Nanobody mutations at a loop-rich site on a C-deglycosylation enzyme beta subunit

This site on the C-deglycosylation enzyme beta subunit from Pseudomonadota mixes aromatic and aliphatic side chains with charges, hydroxyls and exposed backbone. A binder has to cover the nonpolar surface without leaving buried polar groups unpaired.

Target sequence: MMDNKMIVEGSLQSVDGGFSFLGRLPYYRGLGLSMIEDIQVTVDGELQPREAVRFSVRGKTYTLDEMETVYDNRWNFGEKAQIIVLNGGLSAGNHTITFAVRNRVSYLPFVPTTKDTKELALAA

Starting nanobody (VHH): QLQLVESGGGLVQAGGSMRLSCAASGSIDIIIMGWHRQAPGKQRELVAAIFIDQYYYDDSVKGRFTISRDNTKNTVYLQMNSLKVEDTAVYYCARADLDDEEELYWGQGTQVTVSS

In silico complex, binder last:
Amino acid sequence: MMDNKMIVEGSLQSVDGGFSFLGRLPYYRGLGLSMIEDIQVTVDGELQPREAVRFSVRGKTYTLDEMETVYDNRWNFGEKAQIIVLNGGLSAGNHTITFAVRNRVSYLPFVPTTKDTKELALAA
Amino acid sequence: QLQLVESGGGLVQAGGSMRLSCAASGSIDIIIMGWHRQAPGKQRELVAAIFIDQYYYDDSVKGRFTISRDNTKNTVYLQMNSLKVEDTAVYYCARADLDDEEELYWGQGTQVTVSS
Repeated sequence: MMDNKMIVEGSLQSVDGGFSFLGRLPYYRGLGLSMIEDIQVTVDGELQPREAVRFSVRGKTYTLDEMETVYDNRWNFGEKAQIIVLNGGLSAGNHTITFAVRNRVSYLPFVPTTKDTKELALAA
Repeated sequence: QLQLVESGGGLVQAGGSMRLSCAASGSIDIIIMGWHRQAPGKQRELVAAIFIDQYYYDDSVKGRFTISRDNTKNTVYLQMNSLKVEDTAVYYCARADLDDEEELYWGQGTQVTVSS
């Protein structure tokens, strides 16, 4: 199941203003960035605000609102994207991360969602 | 080119049960699979869909219909219980891919007729 491999083990790290991890595309072909409706990150049971999330691929970083109109960039098969959460950071130690990608399929009355949950360590 | 083949339709009395099958020629693992139906003179409507472990049901069939899948057989099922005359329709298996914003792929359909 590709969804249980979305979070890259060992990828949790501190960044300025928050933390990040690497996410694998939960699909067998590439997706245009405009096809992503939402990315939800939950840390230790707490859903992070949409406005705190950034998506970064091949040196370009987006807010989720910006991605809605990005028609000239993709998340490619086999590619790891950096998922950034500007929440002020996490303490060292283990954290439970849930990473959900909600897909825009506008002709259906529901939002197909893939998700993965892992415990990740943040080094001191 | 994915092919979808429905089977299991036929005539059933109101209150009865029936199971439809949809065999796909390729993997359905991370594919949105659904059942739609079209009654005479009406538009085709989504009845149920499955994506991984996420389920959707139209309000008219909740509690009576169950969609399921067997990824090892690339097959999707629709278990229909407590059938009503209003459930009479041609039932279509459908596939939607996450990277295809505008298109559903359809099987040929199987007739379900519920008599009172």

All structures and binding effects described here are computed, and none is measured. Numbering is sequential along each chain, and residues belong to the nanobody unless assigned to the target. Each mutant is compared with the parent sequence, the best design up to that point.

1. I30Y is predicted to improve binding. In CDR1, I30 lies against target M2, Y27 and Y28. Tyrosine gives up target Y28 but reaches T114 and hydrogen-bonds to the D3 side chain and the M2 and D3 backbone. Combining a broad ring with hydrogen bonding probably suits this partly polar patch. The mutation is carried forward.

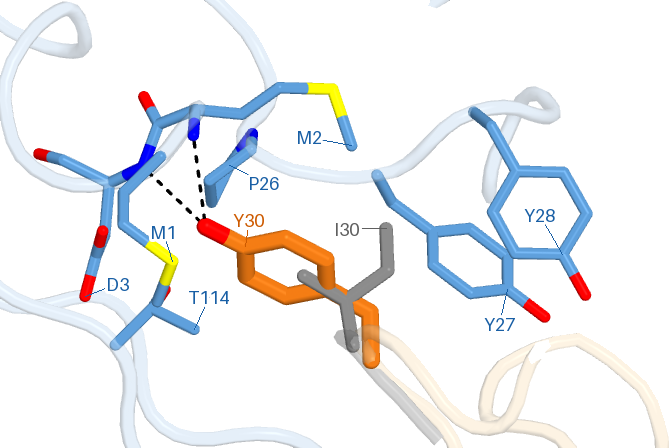
I30Y near target M2, D3, Y27 and T114, with the old side chain gray, the new one orange and target residues blue. Each close-up shows one of several predicted models, with close polar atoms joined by dashes; the text counts only contacts that most of the models share.

2. With D99W+D100M+E103Y, computed binding goes down. In CDR3, W99 rests on target Y27 and R29 but lacks aspartate's hydrogen bond and salt bridge to them. Positions 100 and 103 both lose backbone hydrogen bonds to target Y107. Added bulk apparently fails to replace these polar links, and the parent sequence stays.

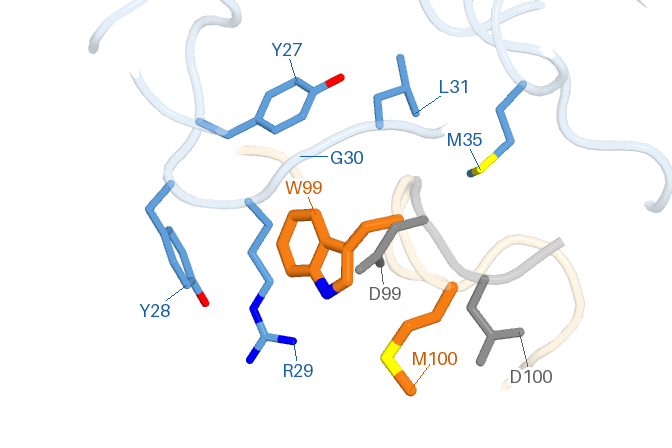
D99W and D100M beside target Y27, R29 and M35.

3. Y30W+F51M+E103P is predicted to impair binding severely and is dropped. No reliable complex emerges. In the parent sequence, Y30 hydrogen-bonds to target M2 and D3, CDR2 residue F51 covers target P112 and T114, and the E103 backbone bonds to target Y107. Disturbing any of these could be responsible.

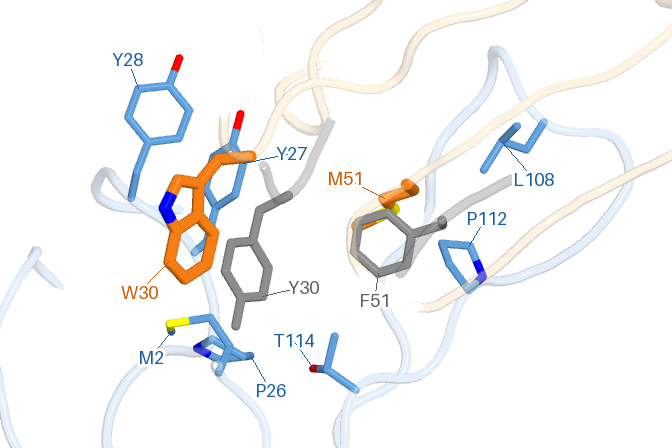
Y30W and F51M with target M2, Y27, P112 and T114.

4. For I32V+F51Y+L104P, computed binding goes up. Y51 keeps a ring on target P112 and adds a hydrogen bond to T114, a plausible gain on a threonine-bearing strand. The smaller V32 loses target V105 but retains L108, F110 and P112, while P104 takes over leucine's contact with target Y107. No mutation can be credited alone, and all three enter the parent sequence.

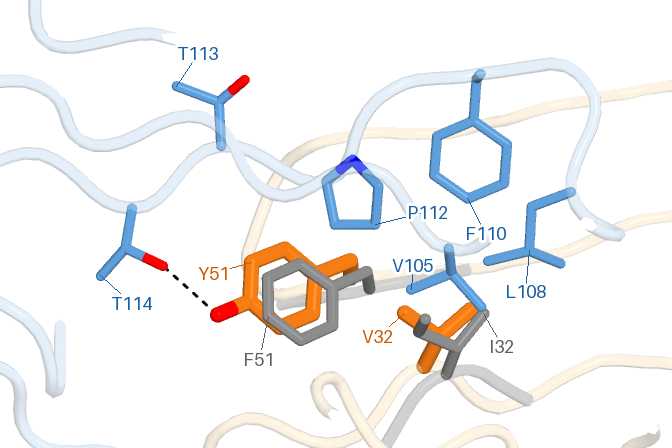
I32V and F51Y against target L108, F110, P112 and T114.

5. Y51L+D97Y+E102V sends computed binding sharply down and is not kept. It removes the Y51 hydroxyl that bonds to target T114 and the D97 carboxylate that pairs with target R29, whereas E102 only grazes target Y107. The first two losses seem likelier causes, but the mutant cannot be placed with confidence.

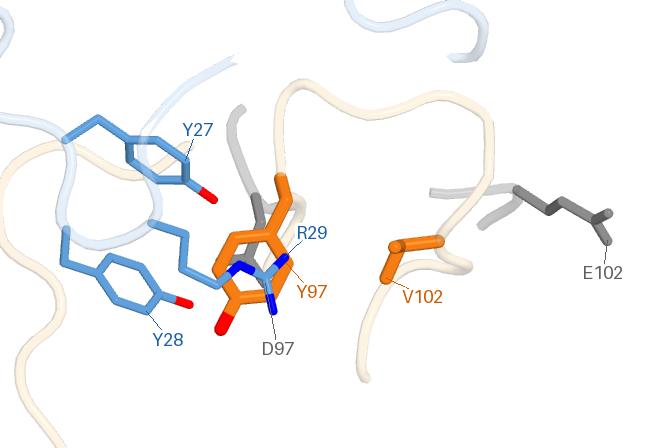
D97Y and E102V overlaid on the parent's pose, near target Y27, Y28 and R29.

6. A96I is predicted to impair binding. The larger CDR3 side chain keeps target Y107 and adds L108, but Y30 loses target P26 and T114, and V32 loses target F110. The extra bulk may shift CDR1 away from its partners. Alanine stays.

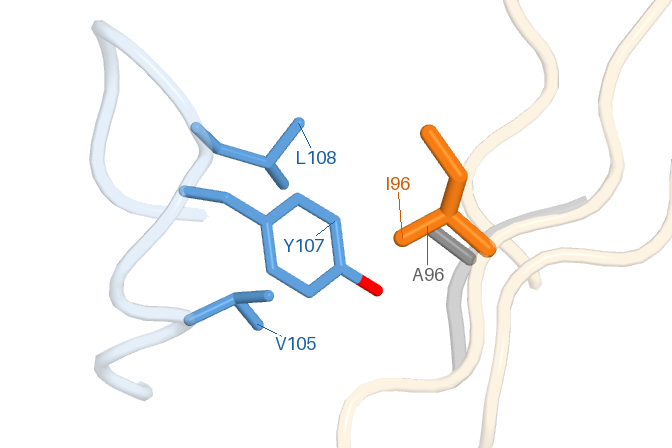
A96I beside target V105, Y107 and L108.

7. With D29E+Y51H+E103R, computed binding falls steeply, and the mutant is discarded. Its bound arrangement is uncertain. D29 has no steady partner in the parent sequence and E103 only brushes target Y107, so suspicion falls on replacing Y51 along target P112 to T114, although the charge reversal could also matter.

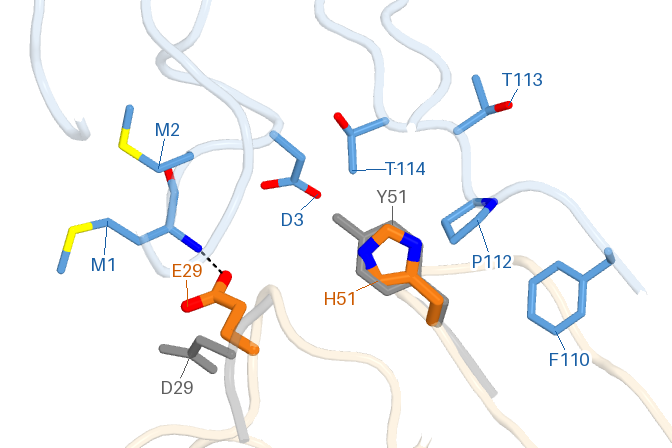
Y51H and D29E with target M1, D3, P112 and T114.

8. I52L leaves computed binding about the same. In CDR2, isoleucine touches target M1, D3 and T114, while leucine keeps only T114, suggesting that the other contacts contribute little. The parent sequence is unchanged.

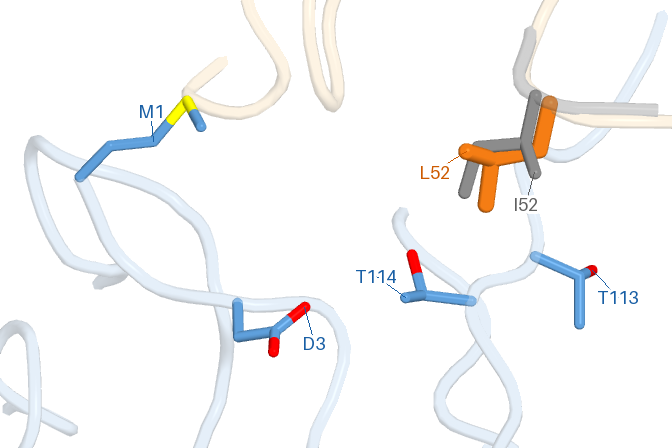
I52L near target M1, D3 and T114.

9. D97E is predicted to impair binding greatly. Glutamate preserves the salt bridge to target R29 but exchanges the hydrogen bond to target Y28 for backbone bonding with S106. CDR2 also loses contacts with target V111, T113 and T114, so the longer side chain may displace the nanobody in this context. The mutant is set aside.

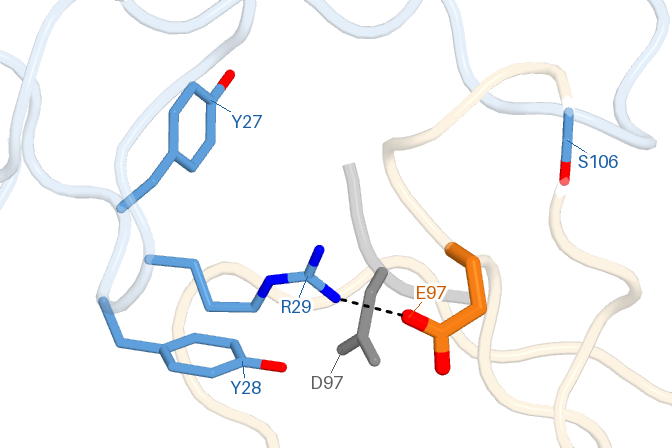
D97E among target Y27, Y28, R29 and S106.

10. Y51E+D99W+E101G brings a large drop in computed binding and is rejected. No dependable structure results. Likely costs are a charge replacing the ring on target P112 and the loss of D99's salt bridge to target R29. The replaced E101 only skims target Y107.

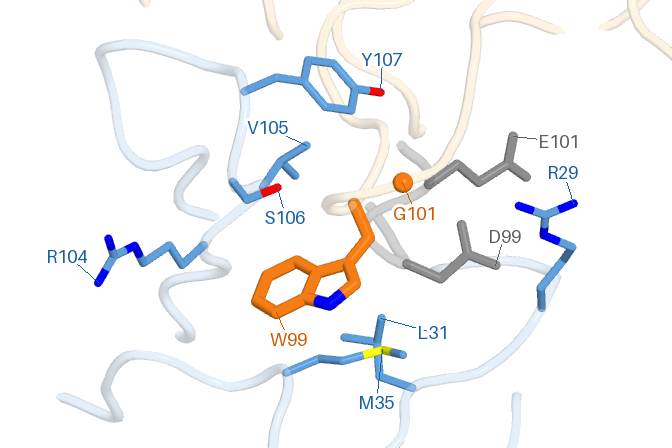
D99W and E101G overlaid on the parent's pose, near target R29, M35 and Y107.

11. D29N+Y30P+D100S lowers computed binding. P30 touches target M2, Y27 and Y28 but lacks tyrosine's hydrogen bonds to the target backbone, and N29 and S100 make only glancing contacts. Elsewhere, D99 loses target Y27, and D53 approaches the like charge of target D3. Poorer polar pairing may explain the decline, and the parent sequence stands.

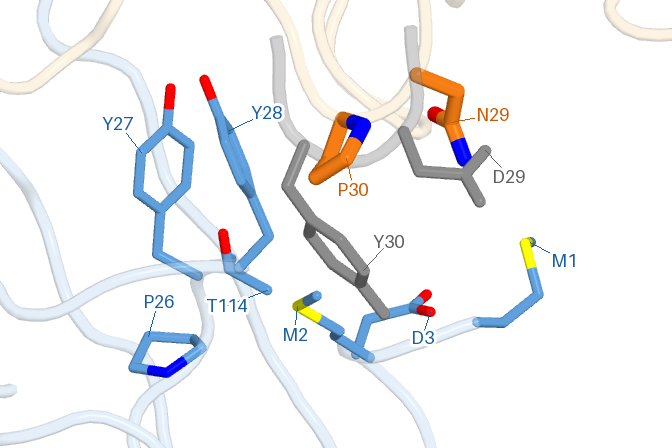
Y30P and D29N near target M1, M2, D3 and Y27.

12. I52L+A96I+D97E is predicted to improve binding and becomes the parent sequence. As in the single mutants, L52 touches target T114 and I96 spans target Y107 and L108. E97, however, now hydrogen-bonds to target Y27 and Y28 and lies against R29 without aspartate's salt bridge. E101 and E102 gain contacts with target M35 and R29, respectively. Each mutation alone is neutral or harmful on the same background, so the benefit depends on combination, perhaps through a reseating of CDR3.

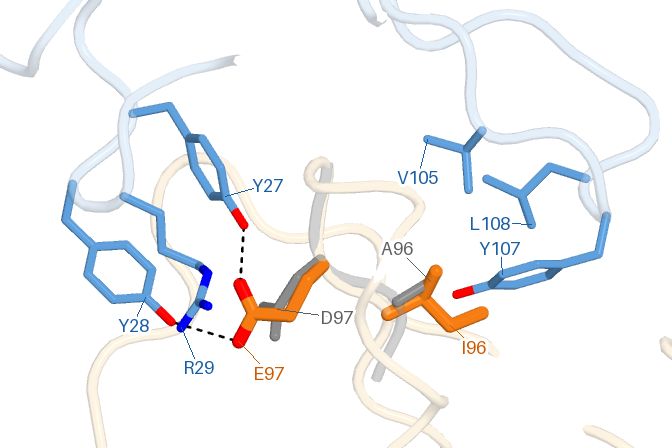
D97E and A96I with target Y27, Y28, R29, Y107 and L108.

13. For Y30F+Y51N+L98I, computed binding goes far down, and no credible complex is obtained. The mutations remove the hydroxyl of Y30, which bonds to target D3, and the ring of Y51 on target P112. They also move the branch point of L98, which nestles among target Y27, N103 and P112. Their effects cannot be separated, and none is kept.

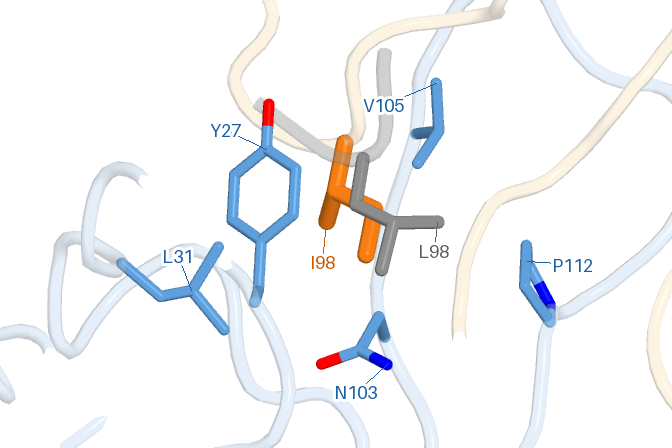
L98I among target Y27, N103, V105 and P112.

14. E97D+D100P+E102T is predicted to impair binding strongly. D97 still bonds to target Y27 and Y28, but P100 loses aspartate's hydrogen bonds to target S106. T102 trades a salt bridge with target R29 for a hydrogen bond and loses the backbone link to target Y107. These acids may help anchor CDR3 in the parent sequence, which is retained.

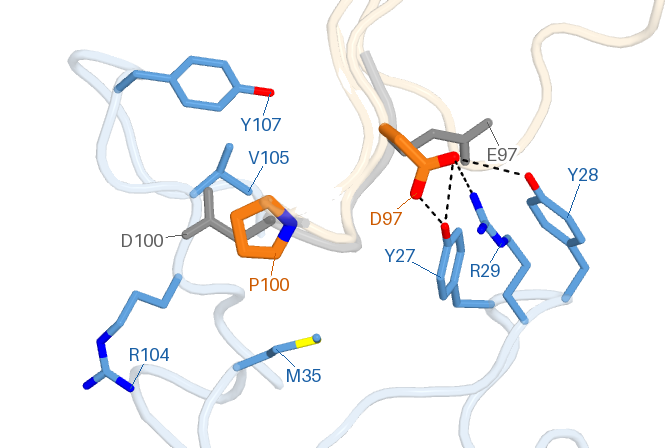
E97D and D100P near target Y27, Y28, R29 and M35.

15. With Y51F+D53E+E101P, computed binding goes down. F51 still covers target P112 but cannot hydrogen-bond to T114, and position 53 remains without a steady partner. P101 keeps target M35 and adds V105 and Y107, while neighbouring D99 and E102 lose contacts. The losses apparently outweigh the gains, and the mutant is dropped.

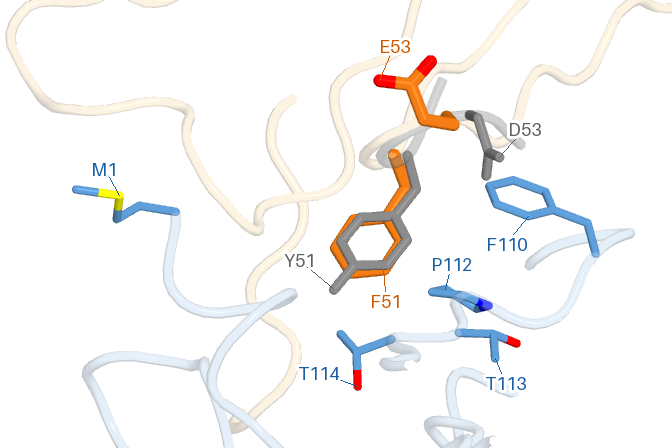
Y51F and D53E with target P112, T113 and T114.

16. I31T+Y51F+E101P makes little difference to computed binding. The hydrogen bond to target T114 again disappears, and position 101 moves from target M35 to Y107. T31 sits closer to target Y28 than isoleucine does, and Y30 gains a backbone hydrogen bond there, which may compensate. The mutations are not adopted.

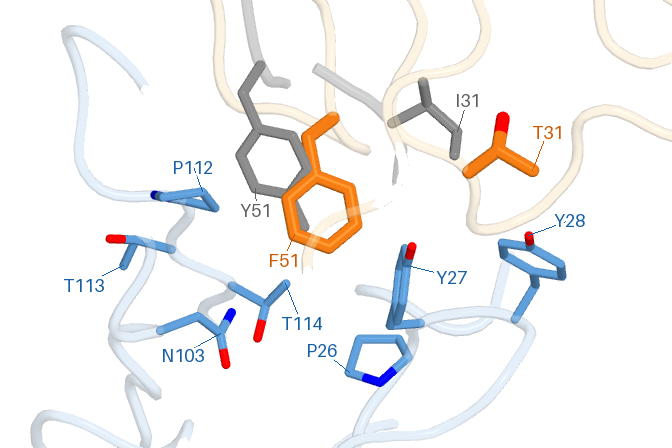
Y51F and I31T near target Y27, Y28, P112 and T114.

17. After I31V+D53E+E101P, computed binding is essentially unchanged. Positions 31 and 53 remain peripheral, and P101 gives up target M35 for a faint contact with Y107. E102 loses its links to target R29 and Y107, so the contacts do not explain the neutral result. The parent sequence stays.

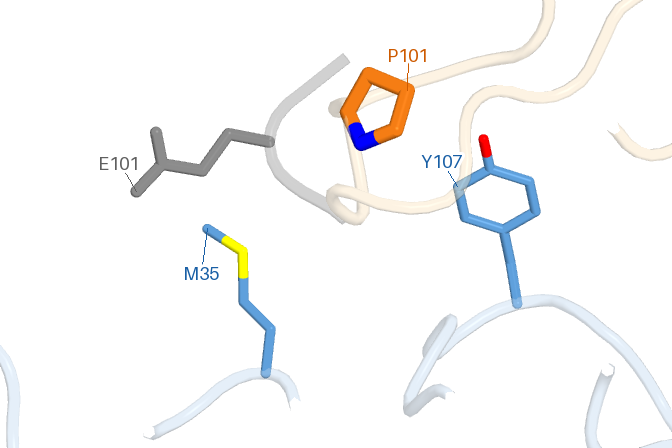
E101P beside target M35 and Y107.

The best design is mutant 12, which carries I30Y+I32V+F51Y+I52L+A96I+D97E+L104P relative to the start. Its interface is modelled with confidence, and its predicted binding is far better than that of the starting nanobody.

Final sequence: QLQLVESGGGLVQAGGSMRLSCAASGSIDYIVMGWHRQAPGKQRELVAAIYLDQYYYDDSVKGRFTISRDNTKNTVYLQMNSLKVEDTAVYYCARIELDDEEEPYWGQGTQVTVSS

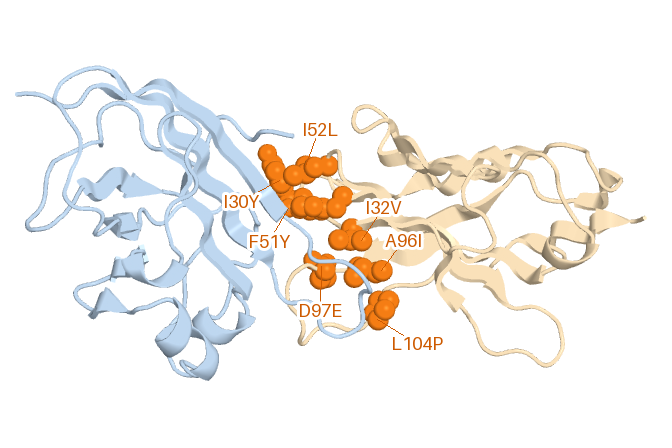
The final complex, with the target pale blue, the nanobody pale orange and side chains that differ from the start as orange spheres.

The predictions favor tyrosines at nanobody positions 30 and 51, where they combine packing with hydrogen bonds to target D3 and T114, respectively. Phenylalanine can be tolerated at 51, but every other replacement tried, always alongside further mutations, accompanies a large predicted loss. The target's nonpolar stretch from Y107 to P112 takes hydrophobic cover from V32, L46, A49, Y56, I96, L98 and P104, while Q54 bonds to the adjoining target backbone.

In CDR3, the predictions favor acidic side chains: E97 and D99 around target Y27 to R29, and D100 at target S106. Mutants that exchange these for bulky uncharged residues or proline all lower computed binding, so such swaps are best avoided. I96 and E97 are favored as a set with L52, and either one introduced alone is predicted to impair binding.